The site considered here on MT3158, an uncharacterized protein from Mycobacterium tuberculosis, poses a mixed chemical problem. Its loops carry aliphatic and aromatic side chains, which tend to avoid water, close to lysines and arginines, which are costly to take out of it.

The target sequence is: MVRETRVRVARVYEDIDPDDGQRVLVDRIWPHGIRKDDQRVGIWCKDVAPSKELREWYHHQPERFDEFASRYQEELHDSAALAELRKLTGRSVVTPVTATRHVARSHAAVLAQLLNGR

The starting minibinder, 66 residues long, is: NEEEQEKEDEELAEDLAMVLEDMFKEDPEAILQYEKFRENYKVIYPPEVMELVDKKYEELLKKYLQ

The predicted pose of the binder on its target:
């Protein structure tokens, strides 16, 4: 039996897809132009975001994505925030959302693969 | 403790200033919309952070409007 695993990630500004399950904002900083009560955010899990140093190193340099993904996964080793996010996946589909324009080369895409590829 | 809170406030203000700077790079007229930016964020972040952001905004103004 082959289990199909879909990597679910979305930009926070996109309309809610019924298949999103629990949307989780994974940015450290609240998205510009999003009201506090906007339901597209779901849960704000800011502590899972990459460190300030890693964000600054990666900023606007998508060619570095493979190294970024490796370094971000090292930061997530023993992360309590990631552990809480994994608990959510036991109860529902979880979709990381981000304000980042290049979603496929973002920390949210790394998280989605970690959460869905288990 | 108050020392850790002040450090966290400064780090948050630095992150918000990076958002501002990215907005200025994409749309130089965004600098004229700071009041709208501030109104959106003041309901999320405490006044102590927003006062620090005000200072960083003034620094960005000098940097980009010399």
């Amino acid at each position: 039996m082959v289990r199909e695993t879909r990597v679910r990630v979305a930009r926070v500004y996109e309309d809610i897809d019924p298949d999103d399950g629990q949307r989780v904002l994974v940015d450290r900083i609240w998205p510009h132009g999003i009201r506090k009560d906007d339901q597209r955010v779901g849960i704000w899990c800011k502590d899972v975001a990459p460190s300030k140093e890693l964000r600054e190193w990666y900023h606007h340099q998508p060619e570095r994505f493979d190294e970024f993904a490796s370094r971000y996964q090292e930061e997530l080793h023993d992360s309590a925030a990631l552990a809480e996010l994994r608990k959510l996946t036991g109860r529902s589909v979880v979709t990381p959302v981000t304000a980042t324009r290049h979603v496929a080369r973002s920390h949210a895409a790394v998280l989605a693969q970690l959460l869905n590829g288990r | 403790n108050e020392e850790e809170q002040e450090k966290e406030d400064e780090e948050l203000a630095e992150d918000l200033a990076m958002v501002l700077e990215d907005m200025f790079k994409e749309d130089p007229e965004a600098i004229l919309q700071y009041e709208k930016f501030r109104e959106n964020y003041k309901v999320i972040y405490p006044p102590e952070v927003m006062e620090l952001v005000d200072k960083k905004y003034e620094e960005l103004l000098k940097k980009y409007l010399q």

All structures and effects described here are predictions from a model, and none has been checked by experiment. Each design makes replacements in the best binder so far, called the baseline.

The first design changes E to W at position 11 and V to Y at position 19, both in helix 1. Neither old residue has assignable contacts, because the starting binder cannot be placed reliably on the target. The pair is predicted to be neutral. Two added aromatic rings leave the placement unresolved, and the baseline stays.

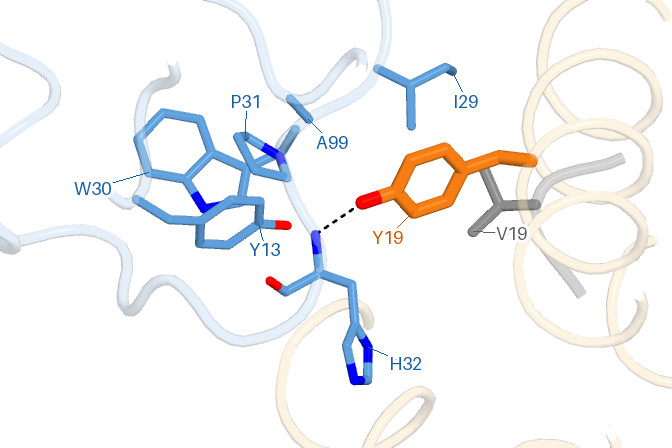
V to Y at position 19 is shown near target I29, W30, P31 and H32, with the old side chain gray, the new one orange and the target residues blue. Throughout, dashed lines are the polar contacts of just the one model drawn; the discussion ignores those that don't recur across predictions.

Working from the same unplaced binder, the second design changes L to D at position 12 and V to I at position 19 in helix 1, and K to H at position 56 in helix 3. The calculation favors it, and it becomes the baseline. A defined interface emerges: D12 forms a salt bridge with target R28, and I19 rests against target I29 and H32. Binder H56 finds no lasting partner, so charge pairing and nonpolar packing probably explain the gain, in unknown proportions.

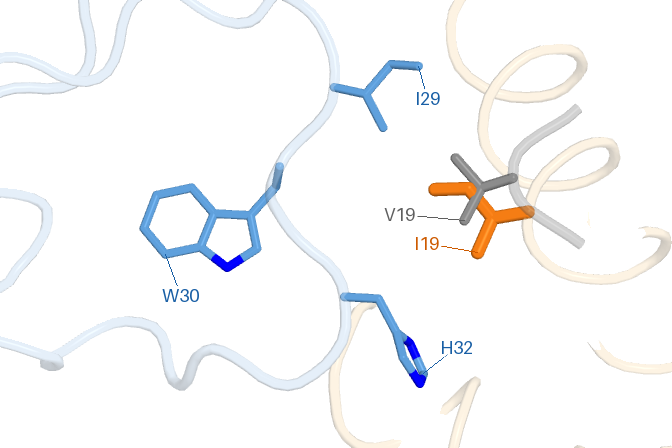
V to I at position 19 is shown with target I29, W30 and H32.

The third design changes E to R at position 10, which has no stable contact, and N to F at position 40, where helix 2 grazes target G33 and R35. It is probably disfavored and is set aside. F40 covers target W30, H32, G33 and I34, but binder I44 and Y45 lose their packing on target K36 and W30, respectively. Those losses, or added positive charge near a basic site, may offset the ring's contacts.

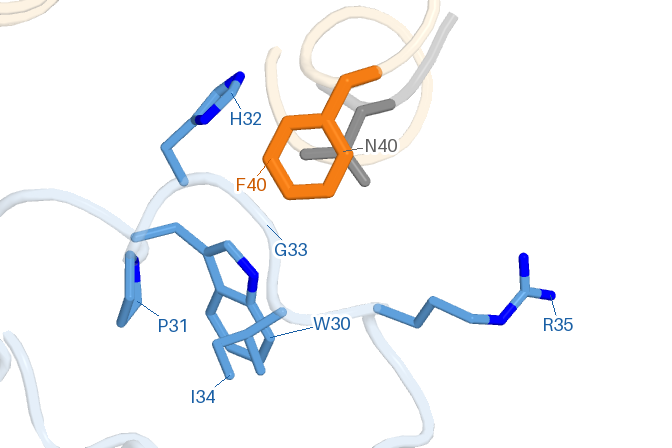
N to F at position 40 is shown with target W30 through R35.

The fourth design pairs N to F at position 40 with Q to G at position 33, a helix 2 residue without a steady partner. The calculation slightly disfavors it. F40 now reaches target P31 too, while binder I44 and Y45 suffer the same losses. Glycine may also destabilize the helix.

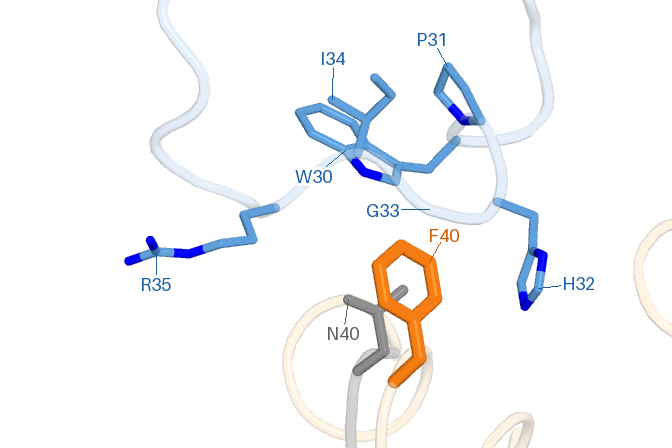
Target W30 through R35 appear beside the replacement of N to F at position 40.

The fifth design changes D to W at position 15 and Y to M at position 45. In helix 1, D15 pairs with target K52 and R55 and touches I29; the loop residue Y45 packs against target W30 and W44 and hydrogen-bonds to the W30 backbone. The result is predicted to be severely damaging. No reliable placement survives, plausibly because tryptophan cannot form salt bridges and methionine lacks tyrosine's ring and hydroxyl.

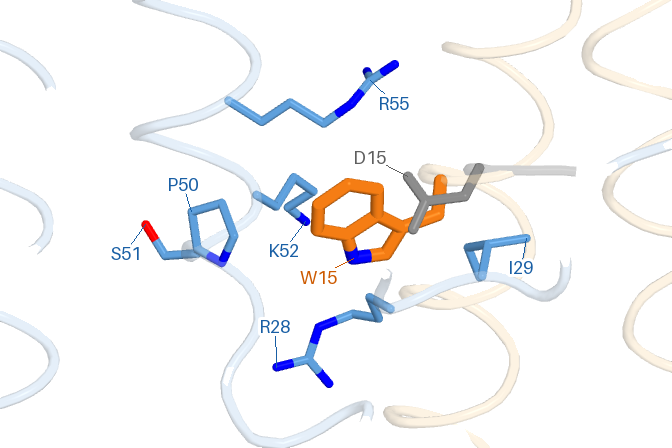
D to W at position 15 is shown with target R28, I29, K52 and R55.

The sixth design changes E to A at position 14 and V to E at position 43. E14 pairs with target K52, while V43 makes a backbone hydrogen bond to target K36. The replacements are predicted to be tolerated, and the baseline is kept. A14 gives up the salt bridge, E43 retains the hydrogen bond and adds packing, and binder E8 pairs with target K46. Gains and losses may cancel.

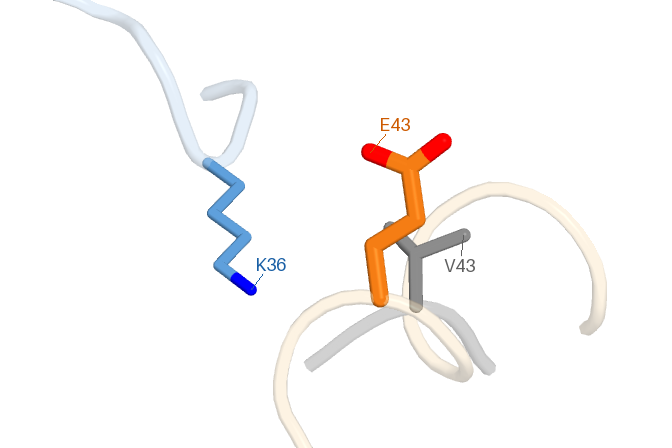
V to E at position 43 is shown with target K36.

The seventh design changes V to Q at position 43 and I to F at position 44. Beside the valine's backbone bond, binder I44 lies against target W30, K36 and W44. This combination is disfavored by the calculation, and the binder's placement becomes uncertain. Phenylalanine may be too bulky here, although the glutamine could contribute.

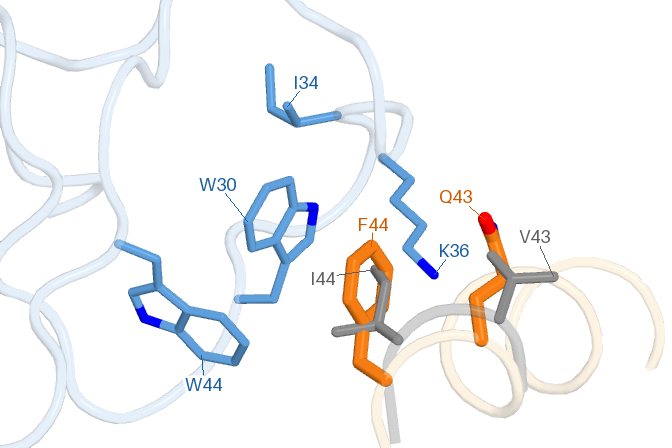
I to F at position 44 and V to Q at position 43 are shown with target W30, I34, K36 and W44.

The eighth design changes N to F at position 40 and V to K at position 43, residues that respectively skim target G33 and R35 and hydrogen-bond to target K36. It is predicted to be advantageous and becomes the baseline. F40 spreads over target W30, H32, G33 and I34, K43 only brushes target K36, and binder E11 gains salt bridges with target R28 and R55, though D15 loses its bridge to target K52. Covering the loop plausibly helps, but similar packing brought no net gain earlier, so the accompanying replacement seems to matter.

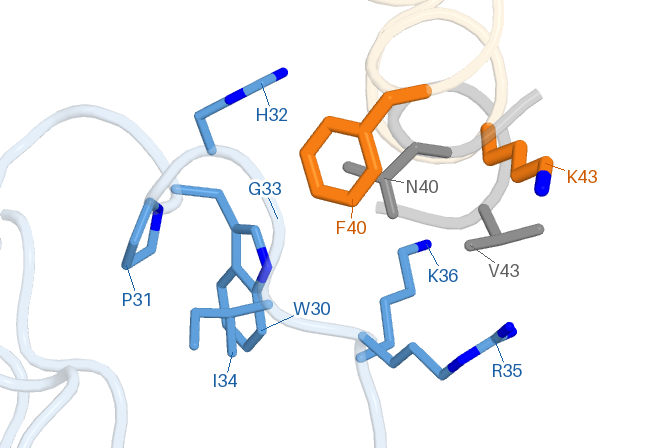
N to F at position 40 and V to K at position 43 are shown with target W30 through K36.

The ninth design changes L to I at position 16, which touches target I29, and K to E at position 55, an unengaged position in helix 3. The calculation favors the pair, and both are carried forward. I16 still meets target I29, while binder M23 and Y41 gain packing on target H32 and I29, respectively. The branched side chain may seat the helices better, or the added negative charge may suit the basic site.

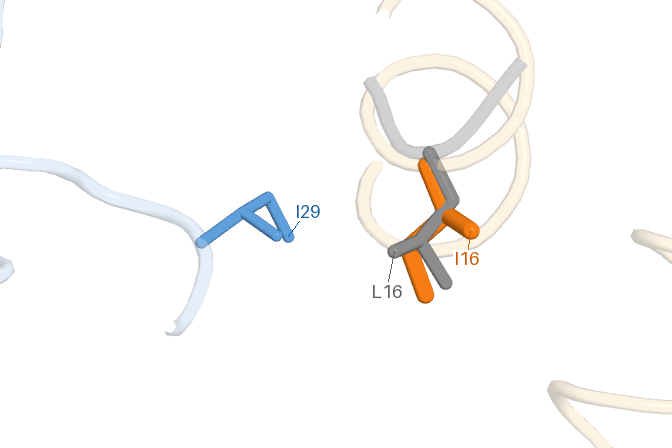
L to I at position 16 is shown with target I29.

The tenth design changes K to Q at position 25 in helix 1 and E to K at position 35 in helix 2, neither in steady contact with the target. The predicted effect is negligible, and neither is retained. Q25 hydrogen-bonds to target H60, perhaps merely exchanging one bond to water for another to protein.

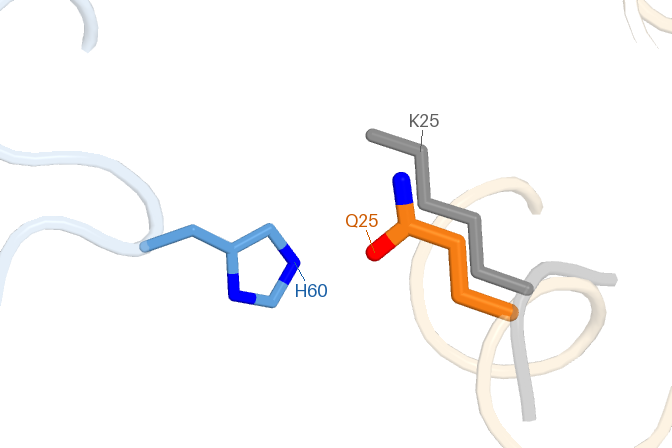
K to Q at position 25 is shown with target H60.

The eleventh design changes F to S at position 37, where helix 2 leans on target H32, and Y to M at position 45, which bonds to the target W30 backbone. The calculation strongly disfavors it, and the complex loses its defined arrangement. Both severe losses so far share the methionine, which implicates the missing tyrosine without isolating it.

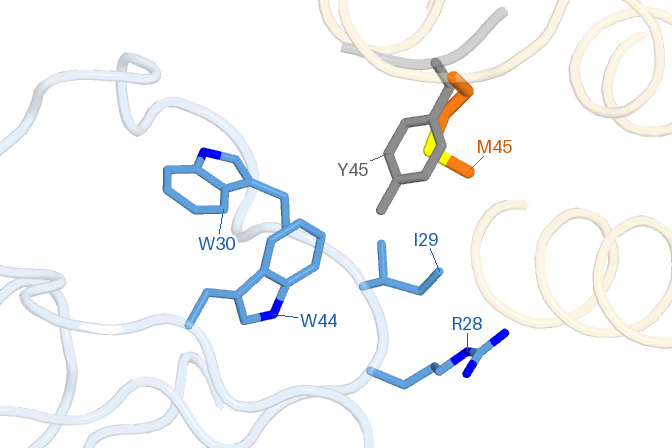
Y to M at position 45 is shown with target R28, I29, W30 and W44.

The twelfth design changes E to R at position 10, E to D at position 14 and Q to G at position 33. Only E14 engages the target, pairing with its K52 while lying near its like-charged E56. The set is predicted to be tolerated but does not displace the baseline. The shorter D14 keeps the bridge and avoids the neighboring acid, while R10 and G33 remain unengaged, suggesting that neither is very costly here.

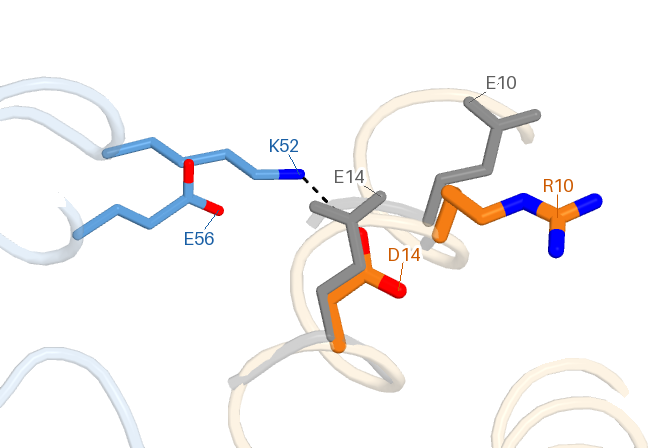
E to D at position 14 and E to R at position 10 are shown with target K52 and E56.

The thirteenth design changes E to S at position 8, E to D at position 11 and K to R at position 25, all in helix 1. E8 pairs with target K46, E11 bridges target R28 and R55, and K25 is free. The outcome is predicted to be damaging. S8 has no partner, D11 pairs instead with target K52 and makes a backbone hydrogen bond to R28, and binder R25 scarcely reaches target H60. A weakened charge network is the likely cause.

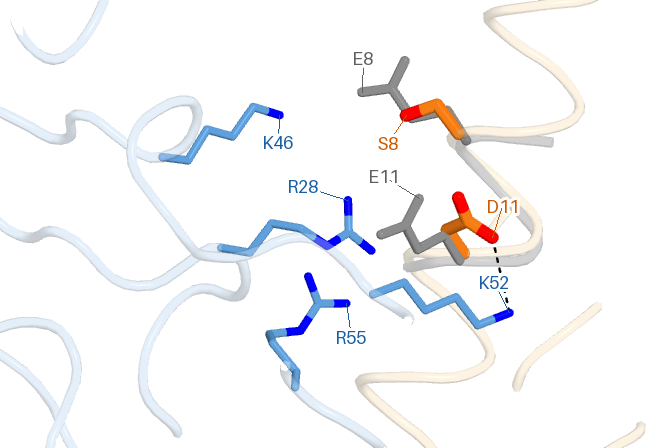
E to D at position 11 and E to S at position 8 are shown with target R28, K46, K52 and R55.

The fourteenth design changes I to M at position 16, E to D at position 21 and L to Y at position 32. Of these, only I16 has a steady partner, target I29. The calculation disfavors the set. M16 preserves that contact, but binder E11 loses its packing and its bridge to target R55. Helix 1 may shift, though the contacts do not reveal which replacement is responsible.

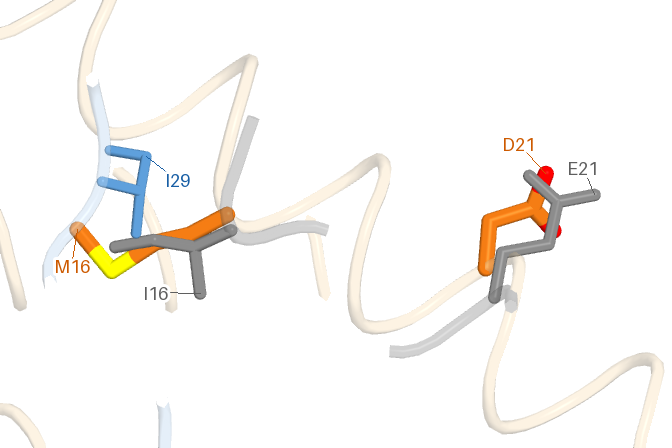
I to M at position 16 and E to D at position 21 are shown with target I29.

The ninth design is the best overall, and the calculation favors it greatly over the start. It carries D12, I16, I19, F40, K43, E55 and H56.

Its sequence is: NEEEQEKEDEEDAEDIAMILEDMFKEDPEAILQYEKFREFYKKIYPPEVMELVDEHYEELLKKYLQ

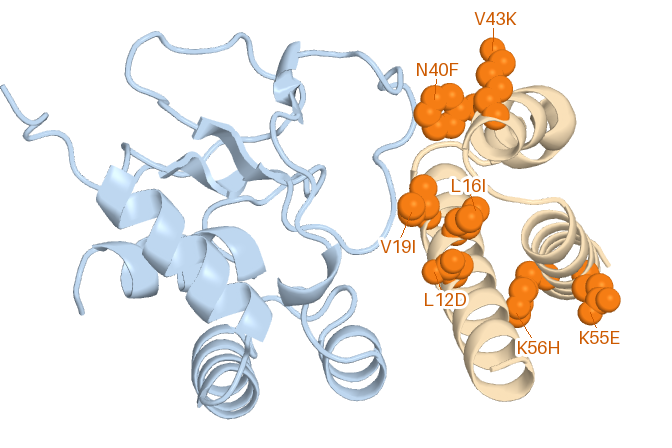
The whole complex is shown with the target pale blue, the binder pale orange and the side chains that differ from the start as orange spheres.

For this target, the predictions favor acids on helix 1, at binder positions 8, 11, 12 and 15, facing target R28, K46 and R55; position 14 is more forgiving. They favor isoleucines at positions 16 and 19 against target I29. Binder F37, F40 and Y41 supply aromatic cover for the target loop from I29 to I34, with an aliphatic I44 against target W30 and K36 and with Y45 bonded to the W30 backbone. Binder M18, D22 and E26 extend the interface to target H59, H60 and R101. Although every replacement comes in combination, the predictions argue against removing or shortening the central acids, losing the rings at positions 37 and 45, or enlarging position 44.